The target is an MPN domain-containing protein from Gammaproteobacteria, possibly a single domain of it: MNLLRPRIALLEYEVFMVVFLDSQHKVIAIEEMFRGSISSASVYPREVAKAVLMHNAVAVIFAHNHPSGQTDPSLADKDITHALMNALSLFDVRVLDHFIFGAGPTVSMAERGML

The starting binder is a nanobody, numbered sequentially rather than by an antibody scheme: QVQLVESGGGLVQAGGSLRLSCAASGSIGSLNDMGWYRQAPGKQRELVAAISDDGETGYADSVKGRFTISRDNAKNTVYLQMNSLKPGDTAVYYCNLDNVPYFRLKHYWGQGTQVTVSS

Predicted structure:
């Protein structure tokens, strides 16, 4: 399920996607969970946790796009990621990565040491 | 590990067409998407179009309706059909393959091919 770049990289608005994974590293589902400015005020850990439990996921990958085109993670991106990691740790759900898409090359926050 | 070879660039008059090709070889895997980026002098490299291994596509607004990306998975080749070309499309076009084996992102780039659109 590597379809995110064609789907979201060039949108003129922000979307926040969650990839839900099972214990065998298989993708269970990919959902657009939030739309609009992506910040701690617009991304709700409660809703992510509910979706994780609904899918029986044991791990997730996050992704969102930057309409500006640049793909370097912002401070807000780091804050959101850590808030979600903290919330999901209560359910032993691991956040594997957060991908940033845009007109620039795709960025992995895990590869950047930001998780 | 993966090599990308672009072809099809050149000089064309405004309103004309070109078709870019990019052949991928090496250890490509089945979980990838491919795309075309372009870079004009003094500007940053920007994604023009992308296509997944199952054929889902995305386009920059500046090229929608004029450019079409396609791929032949048997040949591991991606194409960019560029119609109704404008001087603003003048750039070096780079083929890219993004591969996420075991959820680890790998970027592969071609050498680029020049497209020049004269008015």
């Amino acid at each position: 399920m590597n379809l995110l770049r064609p789907r979201i990289a060039l949108l003129e608005y922000e979307v926040f996607m969650v990839v839900f994974l099972d214990s065998q590293h298989k993708v269970i589902a990919i959902e657009e969970m939030f739309r609009g400015s992506i910040s701690s005020a617009s991304v709700y850990p409660r809703e992510v946790a509910k979706a994780v439990l609904m899918h029986n996921a044991v791990a997730v990958i996050f992704a969102h796009n930057h309409p500006s085109g640049q793909t370097d993670p912002s401070l807000a991106d780091k804050d959101i990621t850590h808030a979600l990691m903290n919330a999901l740790s209560l359910f032993d759900v691991r956040v594997l990565d957060h991908f940033i898409f845009g007109a620039g090359p795709t960025v992995s926050m895990a590869e950047r040491g930001m998780l | 590990q993966v090599q990308l070879v672009e072809s099809g660039g050149g000089l064309v008059q405004a309103g004309g067409s070109l078709r870019l090709s990019c052949a991928a070889s090496g250890s490509i895997g089945s979980l990838n998407d491919m795309g075309w980026y372009r870079q004009a002098p003094g500007k940053q490299r920007e994604l023009v179009a992308a296509i997944s291994d199952d054929g889902e596509t995305g386009y920059a607004d500046s090229v929608k309706g004029r450019f079409t990306i396609s791929r032949d998975n048997a040949k591991n080749t991606v194409y960019l059909q560029m119609n109704s070309l404008k001087p603003g499309d003048t750039a070096v076009y780079y083929c890219n393959l993004d591969n996420v084996p075991y959820f680890r992102l790998k970027h592969y780039w071609g050498q680029g091919t020049q497209v020049t659109v004269s008015s």

The site takes in the target's N-terminal stretch (M1 to R5), the helix that follows (P6, R7, L10), strand residues L21, I61 and F99, and the loop around A103 to T106. At the outset, binder D33 and D98 form salt bridges with target R5, while CDR3 and the framework cover the strands and loop. Every structure and outcome here is a computer prediction, with nothing measured. Each round alters the best design so far, called the parent.

Q: What happens with A50K, in the binder's CDR2?

A: Predicted affinity is far lower, and the parent stays. Alanine rests against target P6, whereas with lysine the model cannot place the binder reliably. A long, positive side chain probably finds too little room here, and target R5 nearby may repel it.

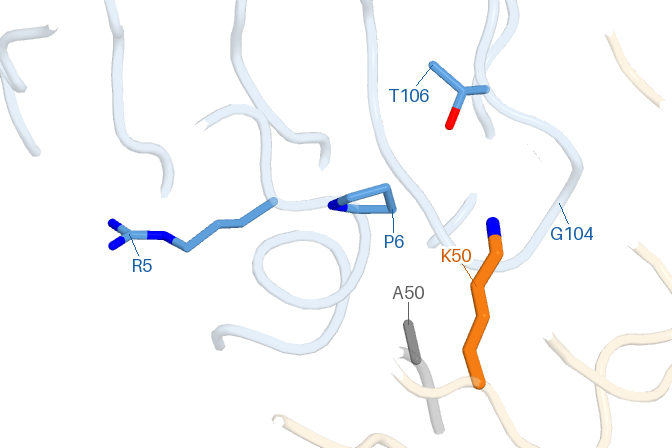
A50K near target R5, P6, G104 and T106, with the old side chain gray, the new one orange and target residues blue. Here and below, any dashes link polar atoms that lie close in one sampled model; the text goes by what most predictions agree on, which may be fewer bonds.

Q: How does V100L, in CDR3, fare?

A: The modelled interaction gets stronger, and the change is kept. Valine only grazes target F99, while leucine settles against it. The extra carbon plausibly supplies the reach to bury more of that aromatic ring.

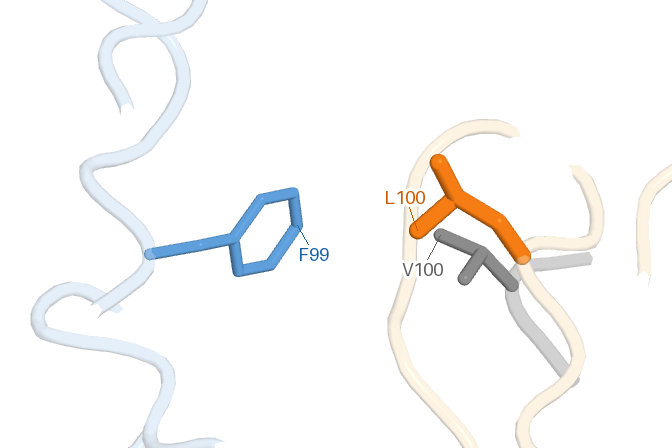
V100L beside target F99.

Q: What does D98N do in CDR3?

A: It is strongly disfavored by the calculation and is dropped. Aspartate lies against target R5 and forms a salt bridge with it; the asparagine variant has no dependable binding mode. Since the two side chains are nearly the same shape, the missing negative charge is the likely cause.

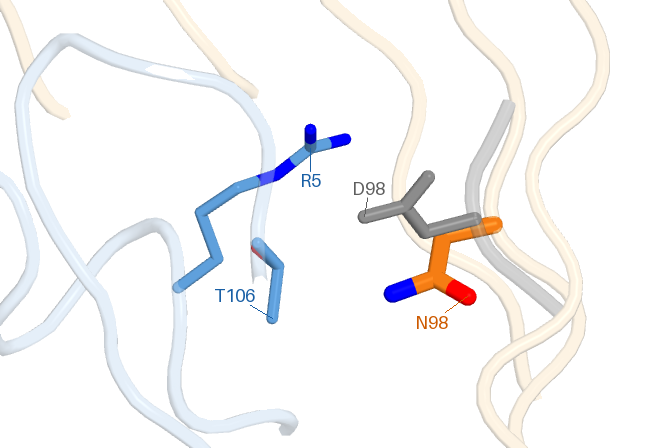
D98N overlaid on the parent's structure, with target R5 and T106.

Q: What about S52G in CDR2 together with F103A in CDR3?

A: Predicted affinity is lower, so neither is kept. Position 52 brushes target L3 and P6 as either residue. Phenylalanine at 103 covers target L21 and I61, but alanine only just reaches I61. Lost hydrophobic contact is a reasonable explanation, though this pair cannot separate the two changes.

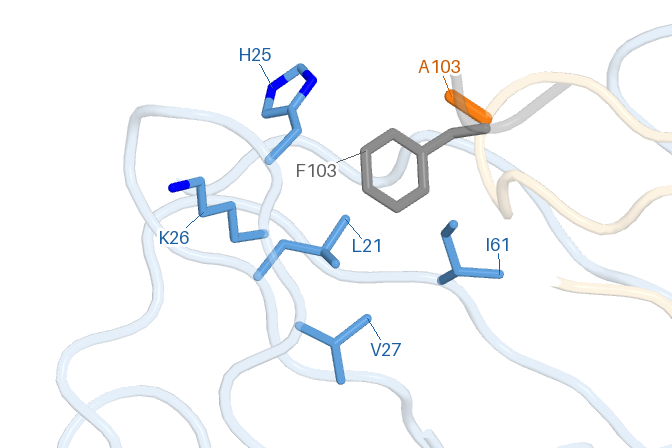
F103A with target L21, H25, V27 and I61.

Q: And F103K on its own?

A: The modelled interaction weakens, and the parent stands. Lysine gives up the contacts with target L21 and I61 and finds no lasting partner. As with alanine, the result suggests that this greasy patch needs a large nonpolar group.

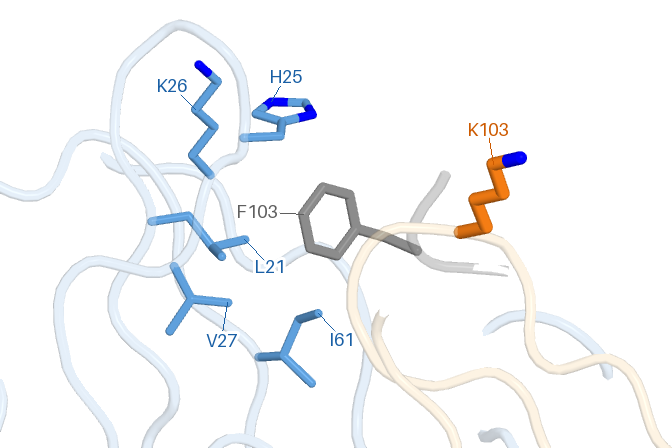
F103K with target L21, H25, V27 and I61.

Q: What follows from Y59F, in CDR2?

A: Predicted affinity is essentially unchanged, and the parent keeps its tyrosine. Either ring makes only glancing contact with target L10, so the hydroxyl seems to contribute little.

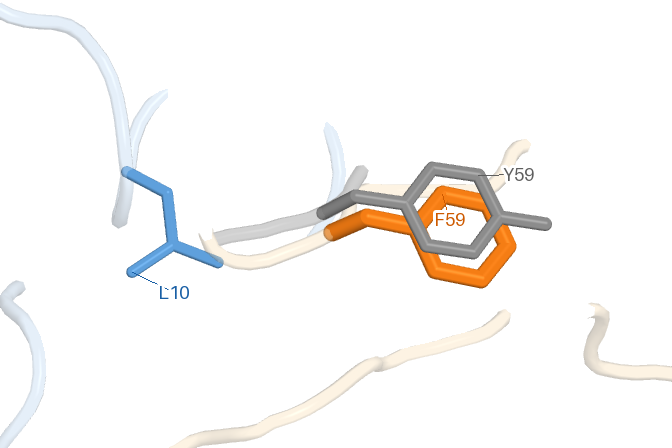
Y59F beside target L10.

Q: How does the calculation treat L31N, in CDR1?

A: The change is favored and joins V100L in the parent. Leucine leans on target M1, whereas the asparagine variant makes a backbone hydrogen bond to target N2. Binder D98 also gains a backbone hydrogen bond to N2, and binder L100 picks up M1. Binder D33 trades target L3 for N2. The benefit may come from reseating the target's whole N-terminal stretch.

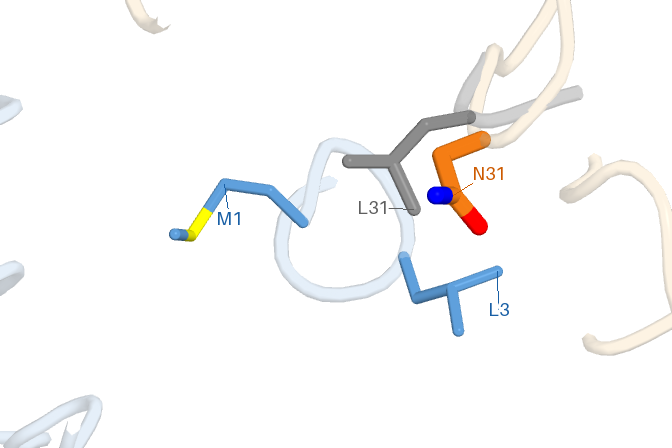
L31N with target M1 and L3.

Q: What is the effect of D98G, in CDR3?

A: Predicted affinity is far lower, and the change is discarded. The parent's aspartate has its salt bridge to target R5 and its backbone hydrogen bond to target N2; with glycine, no trustworthy complex emerges. Glycine may loosen the loop, but what it shares with asparagine is the absence of charge.

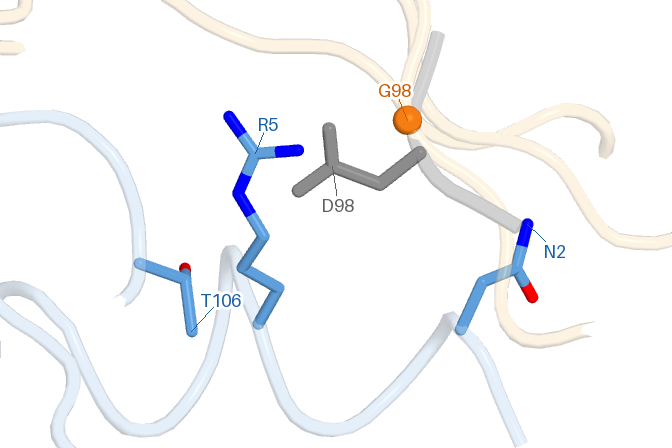
D98G with target N2, R5 and T106.

Q: Where does A50S, in CDR2, lead?

A: The modelled interaction gets weaker, so alanine stays. Serine still meets target P6 and adds target R5, but binder D98 loses its close fit against R5 and its hydrogen bond to target N2. Even a hydroxyl appears enough to disturb the neighbors in this tight spot.

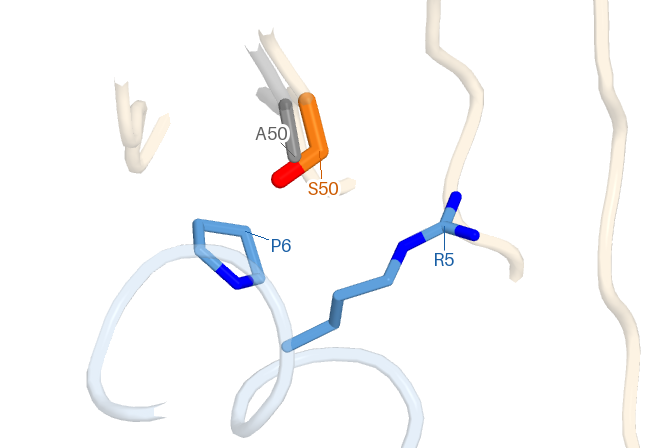
A50S with target R5 and P6.

Q: What does D33S do in CDR1?

A: Predicted affinity is higher, and this becomes the parent. Aspartate touches target N2, R5 and P6, with a salt bridge to R5; serine lies against target L4 instead. Binder Y37 and L47 also lose their contacts with R5. The backbone hydrogen bond to target N2 passes from binder N31 to N32, binder D53 gains a hydrogen bond to N2, and binder S52 closes on P6.

A smaller side chain may let the target's N-terminus settle better. A salt bridge can evidently be given up when the surrounding contacts rearrange to compensate.

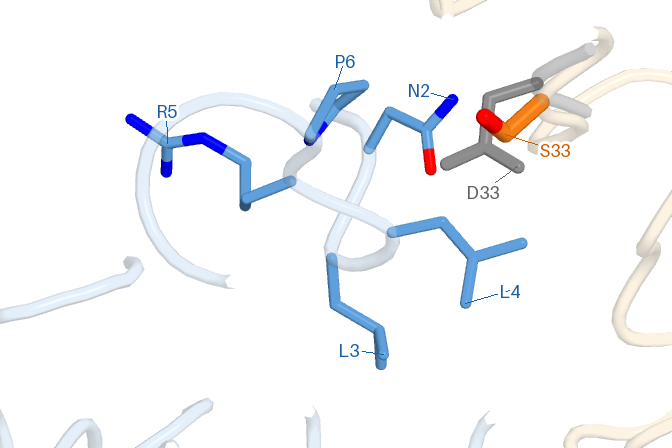
D33S with target N2, L4, R5 and P6.

Q: What comes of pairing E56Y and Y59F, both in CDR2?

A: The pair is disfavored by the calculation and set aside. In this parent, glutamate lies along target R5, P6 and R7, forming a salt bridge with R5 and a hydrogen bond to the R7 backbone. Tyrosine retains only nonbonded contact with R5. Binder D54 gains a salt bridge to R5, but binder S52 shifts from P6 to R5 and binder F103 leaves target L3.

Position 59 still skims target L10. Because Y59F alone was neutral in an earlier parent, E56Y is the likelier cause.

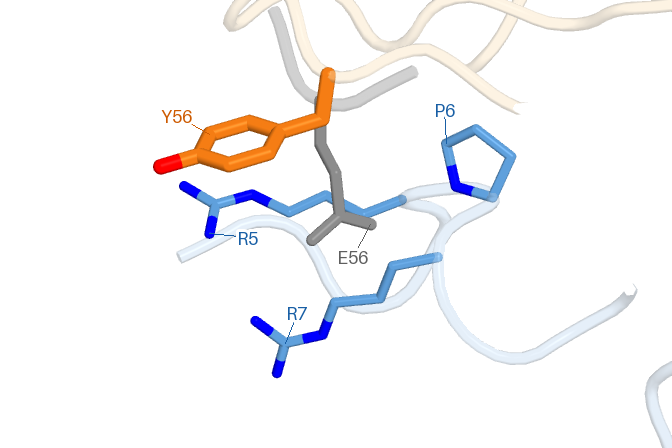
E56Y with target R5, P6 and R7.

Q: How does L100Y, in CDR3, turn out?

A: Predicted affinity is lower, and leucine is retained. Leucine now nestles among target L3, L4 and F99; tyrosine keeps F99 but exchanges the two leucines for target M1. Binder N31 and S33 gain hydrogen bonds, yet binder N32 loses its bond to target N2, S33 leaves L4 and binder S52 leaves target P6. Valine seems too short for this position and tyrosine too bulky.

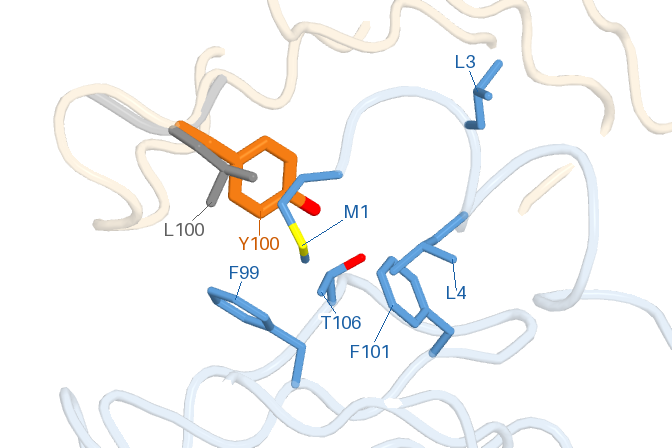
L100Y with target M1, L3, L4 and F99.

Q: What happens when D54E and Y59V are made together in CDR2?

A: The modelled interaction gets stronger, and both are carried forward. Position 54 goes from brushing target N2 to brushing M1 as well, and position 59 remains at the fringe of target L10. Binder E56 loses its salt bridge to target R5 and its contact with P6, and binder F103 loses target L3. These contacts do not explain the gain, and neither change can be credited alone.

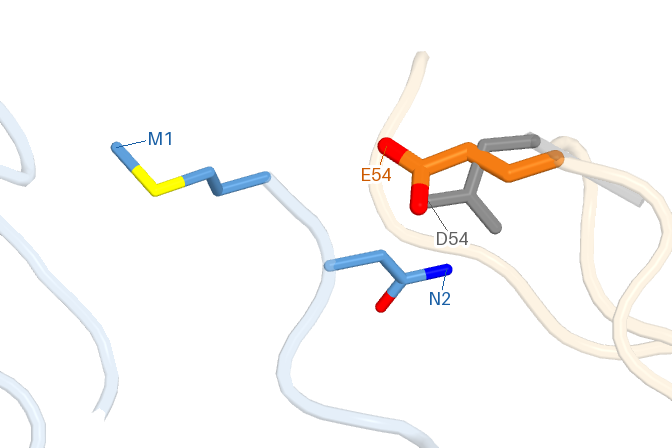
D54E with target M1 and N2.

Q: What about N99L, in CDR3?

A: The calculation disfavors it, so the parent is unchanged. Asparagine lightly touches target L4, while leucine makes no consistent contact, and binder N31 loses its hold on target N2. The effect may be indirect, through the shape of the loop.

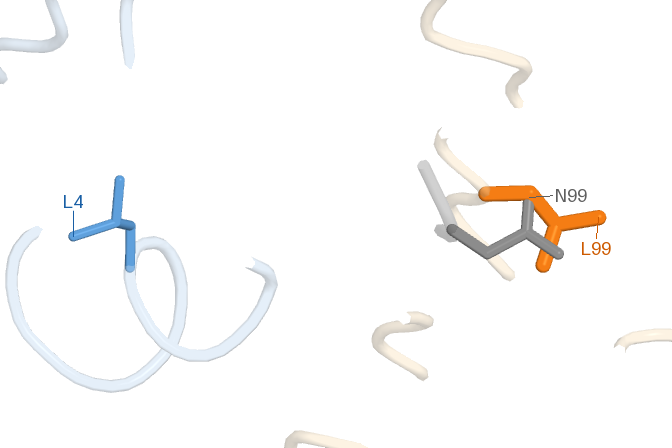
N99L beside target L4.

Q: How does D53I, in CDR2, fare?

A: Predicted affinity is lower, and aspartate stays. Its hydrogen bond to target N2 gives way to a faint contact, since an isoleucine side chain cannot hydrogen-bond. Binder N31 and N32 lose their contacts with N2 too, suggesting that the three residues hold it cooperatively.

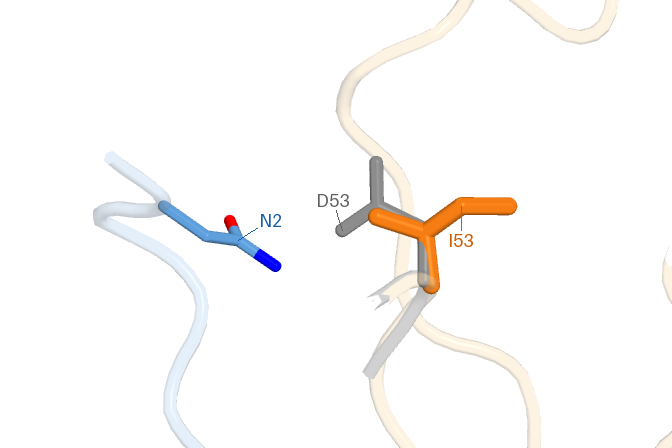
D53I beside target N2.

Q: What does A50I do in CDR2?

A: The modelled interaction gets much weaker, and the change is rejected. Alanine's contact with target P6 is replaced by a complex too uncertain to interpret. Isoleucine is uncharged, so crowding is the simplest explanation common to all three replacements, with serine, the smallest, costing least.

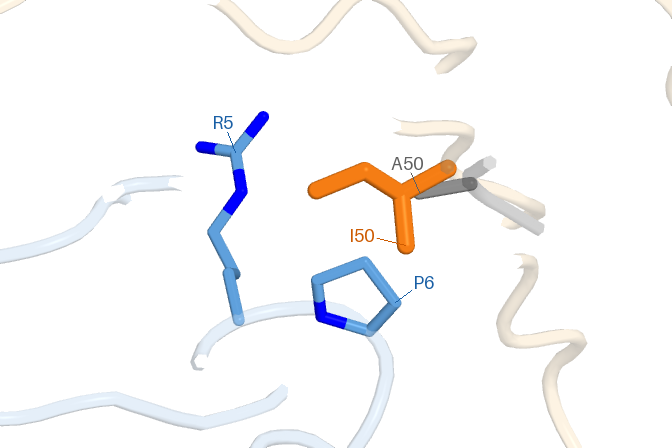
A50I with target R5 and P6.

The best design overall carries L31N, D33S, D54E, Y59V and V100L. Its predicted affinity is far higher than at the start, and the model is confident in its interface: QVQLVESGGGLVQAGGSLRLSCAASGSIGSNNSMGWYRQAPGKQRELVAAISDEGETGVADSVKGRFTISRDNAKNTVYLQMNSLKPGDTAVYYCNLDNLPYFRLKHYWGQGTQVTVSS

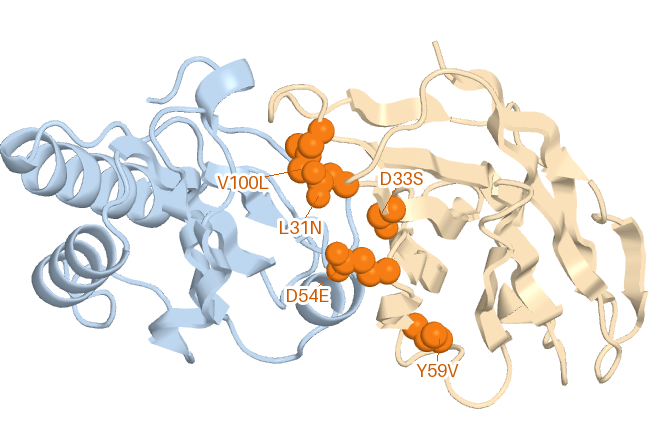
The final complex, with the target pale blue, the binder pale orange and the side chains that differ from the start as orange spheres.

For this target, the predictions favor hydrophobic side chains of the right size in CDR3: leucine at binder 100 against target L3, L4 and F99, and phenylalanine at 103 over target L21, H25, V27 and I61. Binder L47, L105, H107 and W109 cover the target's A103 to T106 loop throughout, though none is varied.

Around target N2, the predictions favor a polar cluster of binder N31, N32 and D53, with a small serine at 33 and asparagine retained at 99. Beside target P6 they favor alanine at binder 50, and probably glutamate at 56 to reach the target R7 backbone. Aspartate is the safest choice at binder 98, although its salt bridge is absent from the final model and both replacements precede D33S.

The calculation disfavors enlarging binder position 50, neutralizing 98, putting tyrosine at 100 or lysine at 103, and making 53 or 99 hydrophobic. It also gives no consistent reward for more salt bridges to target R5, and appears to favor a close fit along the whole N-terminal stretch.